The target was an acylphosphatase: MNKELNLNISGRVQGVYFRVYAEKEANKLGLNGYVKNEGDGSVSIVAQGNKDKLDLFFEWAKHGPNMAYVKKIKMTLKDTKKDYKNFTIIY

The starting binder was a nanobody, numbered sequentially along its chain: QVQLQESGGGLVQAGGSLRLSCAASGHTDDIQIMGWFRQAPGKEREFVGAIFTQIGSKSYADSVKDRFTISRDNAKNTVYLEMNNLKPEDTAVYYCAAAEFWYRAPSRPPNWDYWGQGTQVTVSS

Predicted structure:
């Protein structure tokens, strides 16, 4: 059953290739959605897919790429309403 | 407002097992993570472990990692701490905690929004 994981990630997370690595991880796990930098310095992610794959994606997101420092995450998990066809970086 | 109520504490002999429960009530929709802390007399409150309410992520303090297990029943808004192979040094008041955000340093009590009143666990030698 497909679910949608919504993340807002705070810390030293912009300017550290977070979005590039998020796209790579999502593609590895077969997840669709997007990642974008927010004006307040956070990174937002929407990921859709199998619940087990979303759990793995979240485990990655708690740490991010090596140069990142993830301090805080707000997350929600819900049923999908809009199906994304791939995983993209949005600026 | 969220209220947390622990239960299941008591006296147990070393090597024994005990299961603590923490029931959450009130406005629980925004709670993302629940966990356990403990405080022995004269010591600071220390992190025991945590579990997310909607995904399968868990964490544990190194001192309990192989002996304690956290689980949840979301239908009852309840988190459990199963403690096995108990030692006298596990004697403490055990506190349930809940938070609306995950913070990287879960061992820091200020990162938690709500606290229970605590339940005493005493491990005799």
């Amino acid at each position: 059953m497909n679910k949608e994981l919504n993340l807002n990630i705070s810390g030293r997370v912009q300017g550290v290739y977070f979005r590039v690595y998020a796209e790579k991880e999502a593609n590895k796990l077969g997840l669709n959605g997007y990642v974008k930098n927010e004006g307040d310095g956070s990174v937002s992610i929407v990921a859709q897919g199998n619940k087990d794959k979303l759990d793995l994606f979240f485990e990655w997101a708690k740490h991010g790429p090596n140069m990142a420092y993830v301090k805080k995450i707000k997350m929600t998990l819900k049923d999908t309403k809009k199906d994304y066809k791939n995983f993209t970086i949005i600026y | 407002q969220v209220q947390l109520q622990e239960s299941g504490g008591g006296l147990v002999q070393a090597g024994g097992s005990l299961r603590l429960s923490c029931a959450a009530s009130g406005h629980t929709d925004d709670i993302q993570i629940m966990g356990w802390f403990r405080q022995a007399p004269g010591k600071e409150r220390e992190f025991v472990g945590a579990i997310f309410t909607q995904i399968g992520s868990k964490s544990y303090a190194d001192s309990v990692k192989d002996r304690f297990t956290i689980s949840r029943d979301n239908a009852k808004n309840t988190v459990y701490l199963e403690m096995n192979n108990l030692k006298p040094e596990d004697t403490a008041v055990y506190y349930c905690a809940a938070a609306e955000f995950w913070y990287r340093a879960p061992s820091r009590p200020p990162n938690w929004d709500y606290w229970g009143q605590g339940t005493q666990v005493t491990v005799s030698s």

All structures and outcomes below came from comparing predicted complexes, not from measurement.

Computationally, the binder carrying Y103F bound far less favorably than the starting design, which served as the first baseline. Y103, in CDR3, had rested against target K72, and without its hydroxyl no reliable complex was predicted. This suggested that a polar group was valuable beside that lysine.

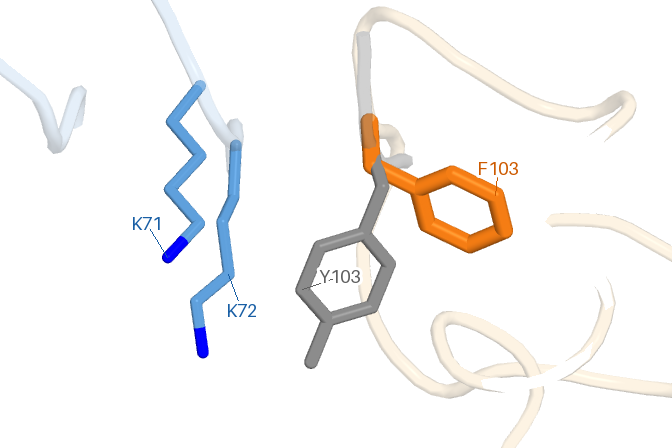
Y103F near target K71 and K72, with the old side chain gray, the new one orange and target residues blue. In every panel, a dashed line is a polar contact in that particular model; the discussion ignores those that don't recur across predictions.

With D30R/I55S, predicted binding dropped. Binder D30 in CDR1 had no regular partner, whereas I55 in CDR2 had lain against target D55, F58 and M75. The mutant had no dependable placement; lost nonpolar contact was a plausible cause, although the mutations were not separated.

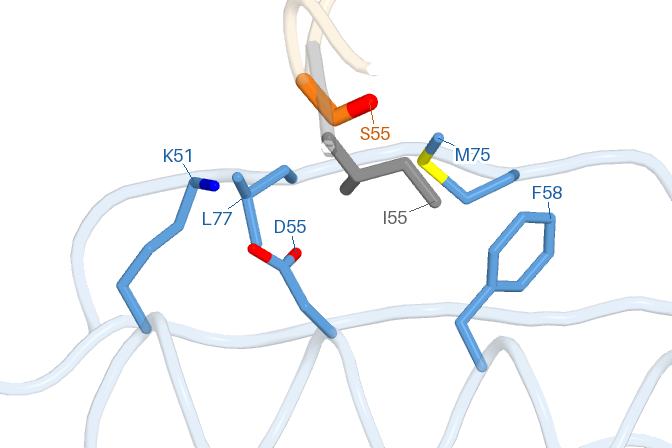
I55S beside target D55, F58 and M75.

F52Y/G56A/E100L/Y103N yielded a looser binder in the prediction. Binder F52 had touched target F58 and Y103 target K72, while G56 and E100 had made little contact. The new arrangement was uncertain, and no single mutation could be blamed.

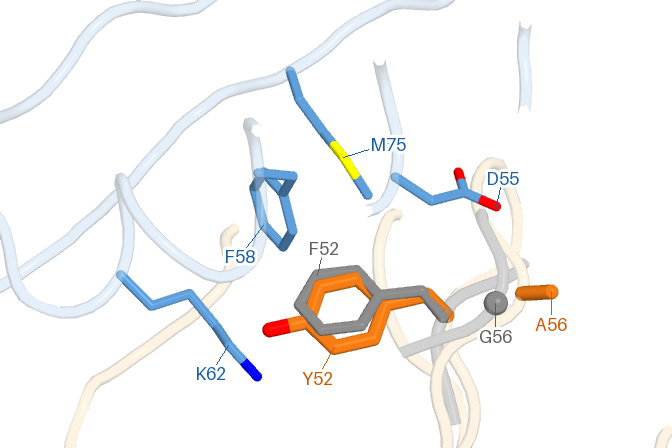
F52Y and G56A with target D55, F58, K62 and M75.

Q32V/Q54K was predicted to make the nanobody bind better. In CDR1, V32 kept the glutamine's contact with target M75 but gave up its hydrogen bond to the M75 backbone and its packing on K74. In CDR2, K54 settled against target L77, which Q54 had only grazed, and binder D30 and E100 gained backbone hydrogen bonds to target K74. Valine and the hydrocarbon stem of lysine probably suited their nonpolar neighbors. Both mutations entered the baseline.

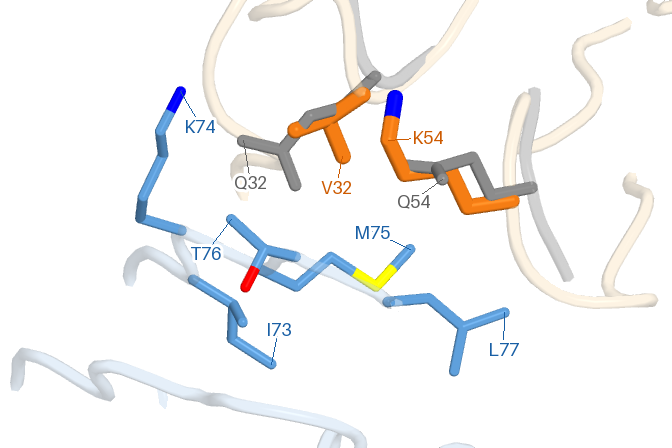
Q32V and Q54K along target K74, M75 and L77.

After F101L, the complex was expected to form less readily. The CDR3 phenylalanine had spanned target K72 and K74, but leucine reached only K74, and the backbone hydrogen bonds from binder D30 and E100 disappeared. Reduced coverage of K72, with nothing to compensate, was a likely cost.

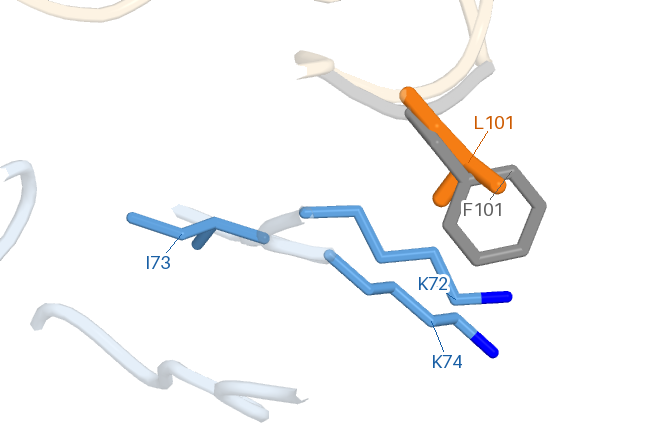
F101L beside target K72, I73 and K74.

In silico, the affinity of the F52W/R104K design declined sharply. Binder F52 had lain on target F58 and M75, while R104 in CDR3 had packed against target Y69 and K71 and hydrogen-bonded to the V70 and K71 backbone. No credible binding mode emerged. Either the larger ring or the loss of arginine's guanidinium group could have been responsible.

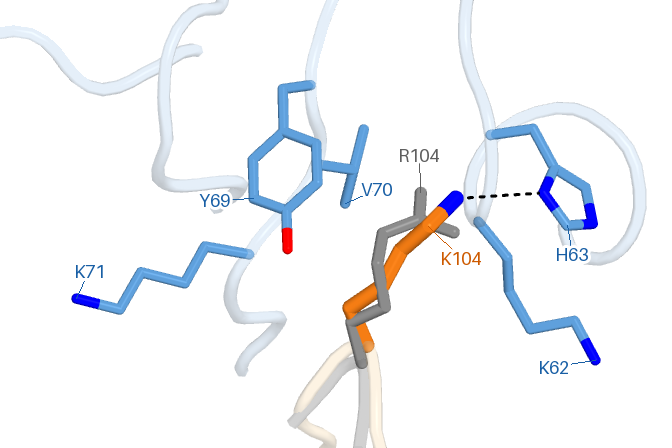
R104K among target K62, Y69, V70 and K71.

The binder carrying G56N was computed to bind more favorably than the baseline. This CDR2 position kept its backbone hydrogen bond to target D55, and nearby binder K54 gained one to target K51. Because asparagine added no contact of its own, it may have acted by steadying the loop. G56N was carried forward.

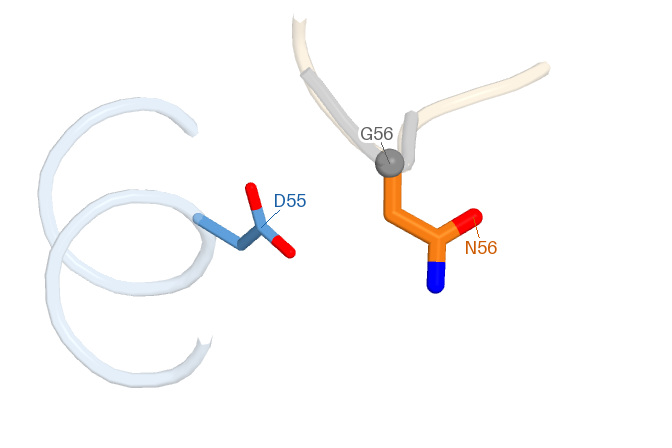
G56N next to target D55.

Given F52Y/I55R/W102R/R104G, modelled binding fell steeply. Binder F52 and I55 had covered target F58 and M75, while W102 and R104 had paired the CDR3 backbone with target I73 and K71. The mutant could not be placed with confidence. Charging two hydrophobic positions while removing the side chain at 104 may have disturbed both regions.

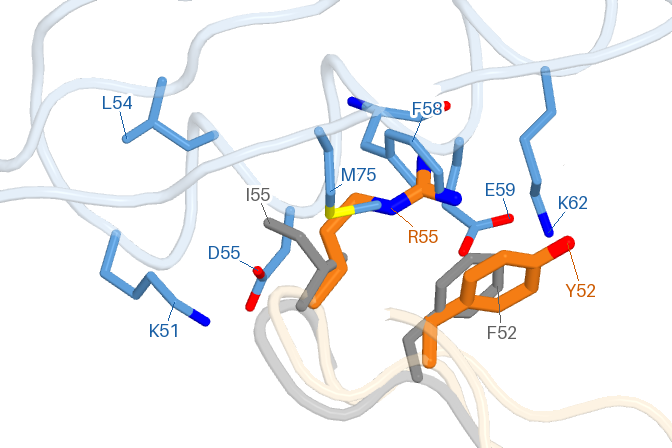
I55R and F52Y, laid onto the earlier design's pose, near target D55, F58 and M75.

I55T/S57T/F101Y/R104Q gave a much looser predicted binder. T55 lost the isoleucine's contacts with target L5 and M75, T57 kept a hydrogen bond to target E59 but not K62, and binder N56 released target D55. Y101 preserved the phenylalanine's contacts, while Q104 still bonded to the target backbone but no longer packed on K71. Thinner packing was one plausible explanation.

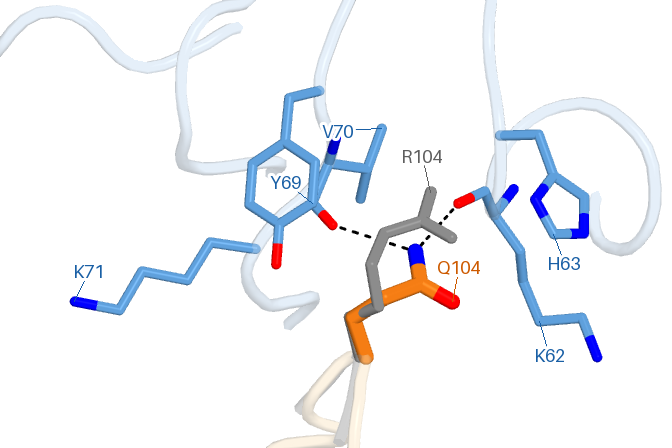
R104Q with target K62, Y69, V70 and K71.

F101E made no appreciable difference to predicted binding. Glutamate still lay along target K72 and K74 and added a salt bridge to K72, but hydrogen bonds from binder S57 to target K62 and from binder E100 to target K74 were lost. An aromatic ring thus appeared dispensable here. The baseline kept F101.

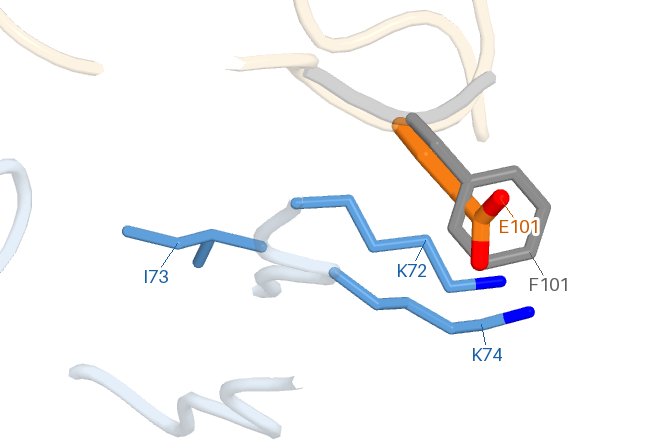
F101E beside target K72, I73 and K74.

With I55E/Y103E, the complex was predicted to form far less readily. Binder I55 had contacted target L5, D55, F58 and M75, and Y103 target K72; no trustworthy arrangement remained. A carboxylate at 55 would probably be ill suited to nonpolar surroundings bordered by an aspartate, though its effect was not isolated.

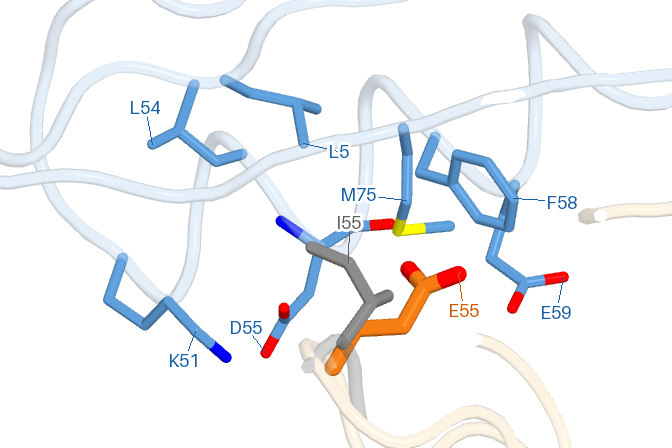
I55E, superimposed on the earlier design's pose, among target L5, D55, F58 and M75.

The computed affinity of V32T/F52V/S57G/R104Q fell far below the baseline. T32 still touched target M75, but V52 no longer reached target K62, G57 lacked the serine's hydrogen bonds to target E59 and K62, and Q104 lost the packing on target Y69 and K71. Backbone hydrogen bonds from binder K54 and E100 also vanished, so the cost may have been cumulative.

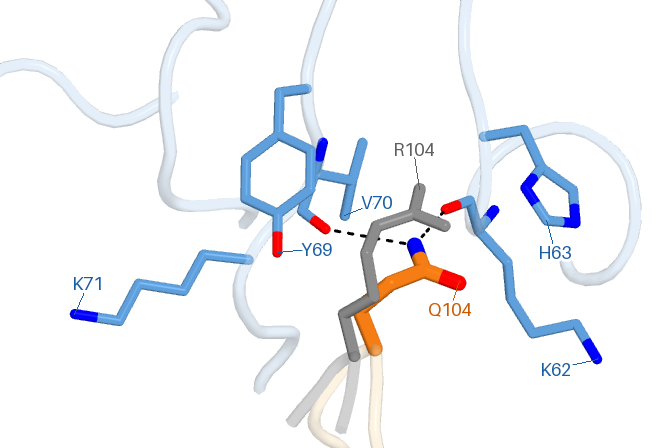
R104Q near target Y69, V70 and K71.

Computationally, the F52L/I55V/F101L/Y103D design bound more favorably than the baseline. Where tyrosine had simply leaned on target K72, D103 also formed salt bridges with K71 and K72. The smaller L52, V55 and L101 each surrendered some contact, but L52 and V55 together still covered target L5, F58 and M75, and binder W102 gained packing on target F58 and K72. Charge pairing and repacking may have offset F101L, which had been unfavorable alone. All four mutations joined the baseline.

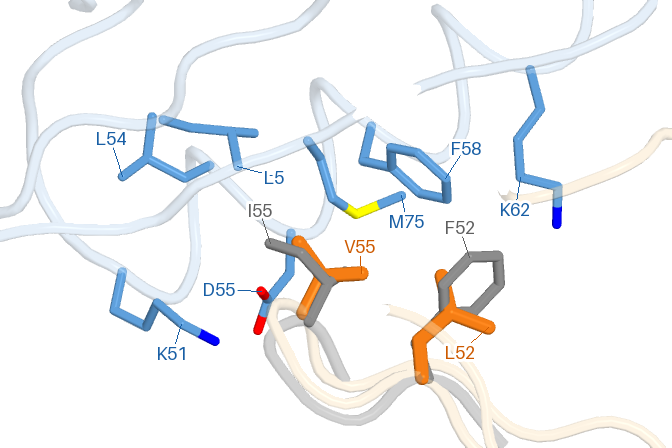
I55V and F52L against target L5, F58 and M75.

Predicted binding dropped greatly with D30S/K54L/L101N/W102R. Binder W102 had touched target F58, K62, K72 and I73, K54 had rested on target M75 and L77, and L101 on target K74; D30 had no steady partner. The mutant's position was unresolved. Replacing a broad ring with a positive charge among lysines was a likely contributor.

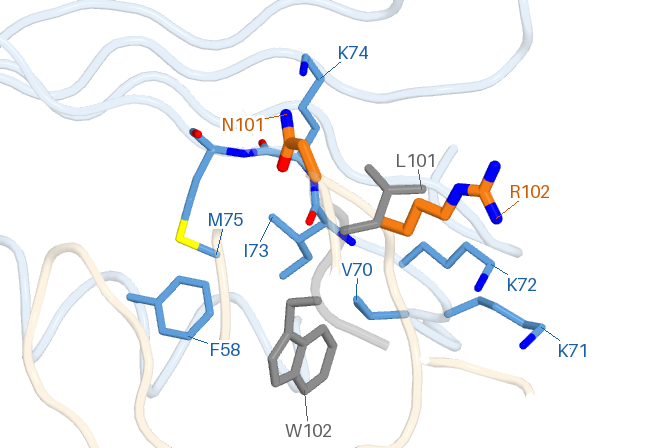
W102R and L101N, laid onto the earlier design's pose, with target F58, K72, I73 and K74.

L101F/D103E yielded a looser modelled binder. F101 regained target K72, but E103 only brushed target K71 and K72, losing the salt bridges, and binder W102 slipped off K72. New contacts from binder V55 and R104 did not make up the difference. Negative charge alone seemed insufficient at 103, at least beside phenylalanine.

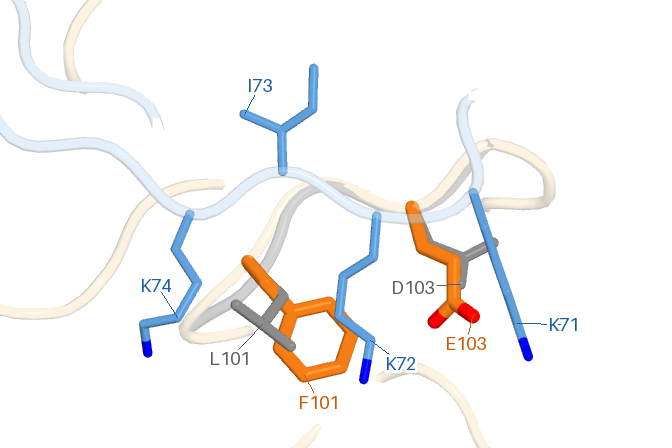
L101F and D103E along target K71, K72 and K74.

N111W was predicted to make the nanobody bind far worse. This CDR3 asparagine had scarcely reached target K72, whereas tryptophan packed against it. The contacts did not explain the loss.

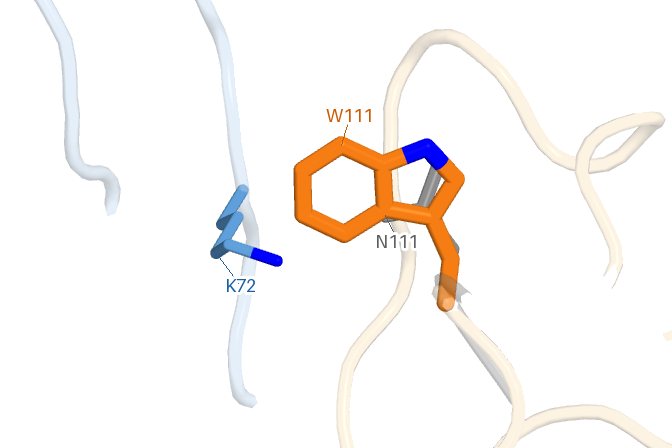
N111W next to target K72.

After D30E/V32D/L52V/N111D, the complex was expected to form much less readily. E30 and D32 both made salt bridges to target K74, binder K54 and S57 gained contacts, and D111 stayed at the margin of target K72. V52, however, lost target F58. That loss, or the cost of stripping water from D32 beside target M75, may have outweighed the gains.

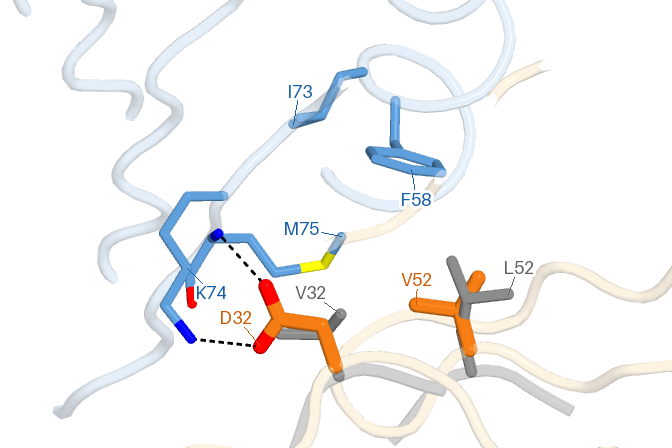
V32D and L52V with target F58, K74 and M75.

In silico, the affinity of N56K/S57H/L101M/R104T declined steeply. K56, H57 and M101 added contacts with target D55, K62 and K72, respectively. T104 held on to target K71 but lost Y69 and V70, while target K72 lost its packing with binder W102 and its salt bridge with D103. The weakened CDR3 contacts apparently mattered more than the additions.

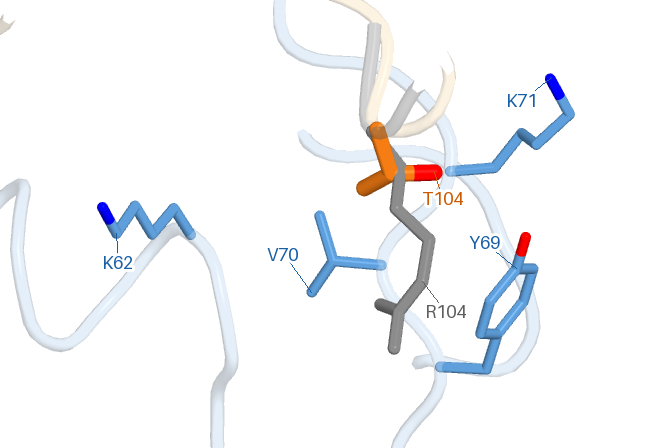
R104T among target K62, Y69, V70 and K71.

The best design carried Q32V/F52L/Q54K/I55V/G56N/F101L/Y103D and was predicted to bind far better than the start, with a confidently modelled interface: QVQLQESGGGLVQAGGSLRLSCAASGHTDDIVIMGWFRQAPGKEREFVGAILTKVNSKSYADSVKDRFTISRDNAKNTVYLEMNNLKPEDTAVYYCAAAELWDRAPSRPPNWDYWGQGTQVTVSS

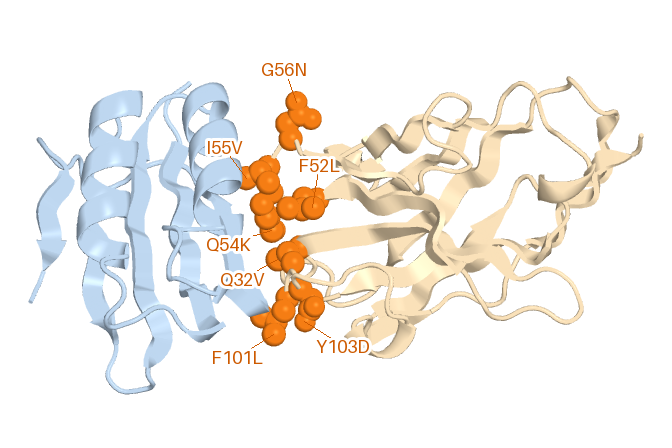
The whole final complex, with the target pale blue, the binder pale orange and side chains that differ from the start as orange spheres.

The predictions favored a binder that covered the target's nonpolar L5, F58, M75 and L77 with moderately sized aliphatic groups: V32, L52, V55 and the stem of K54. At the border of this patch, polar binder residues N56 and S57 hydrogen-bonded to D55 and E59 of the target helix. In CDR3, the favored arrangement paired the backbone with the target strand at K71 and I73, with a broad aromatic W102, a short acidic D103 facing target K71 and K72, and a long R104 reaching target Y69. Position 101 was more adaptable, depending on its neighbors.

Every design that replaced binder W102 or R104, or put a polar residue at 55, fared worse, although each carried other mutations too. Phenylalanine at 103 and tryptophan at 111 were strongly disfavored on their own. Extra contacts and salt bridges did not rescue designs that gave up the contact between position 52 and target F58 or loosened the hold of CDR3 on the strand.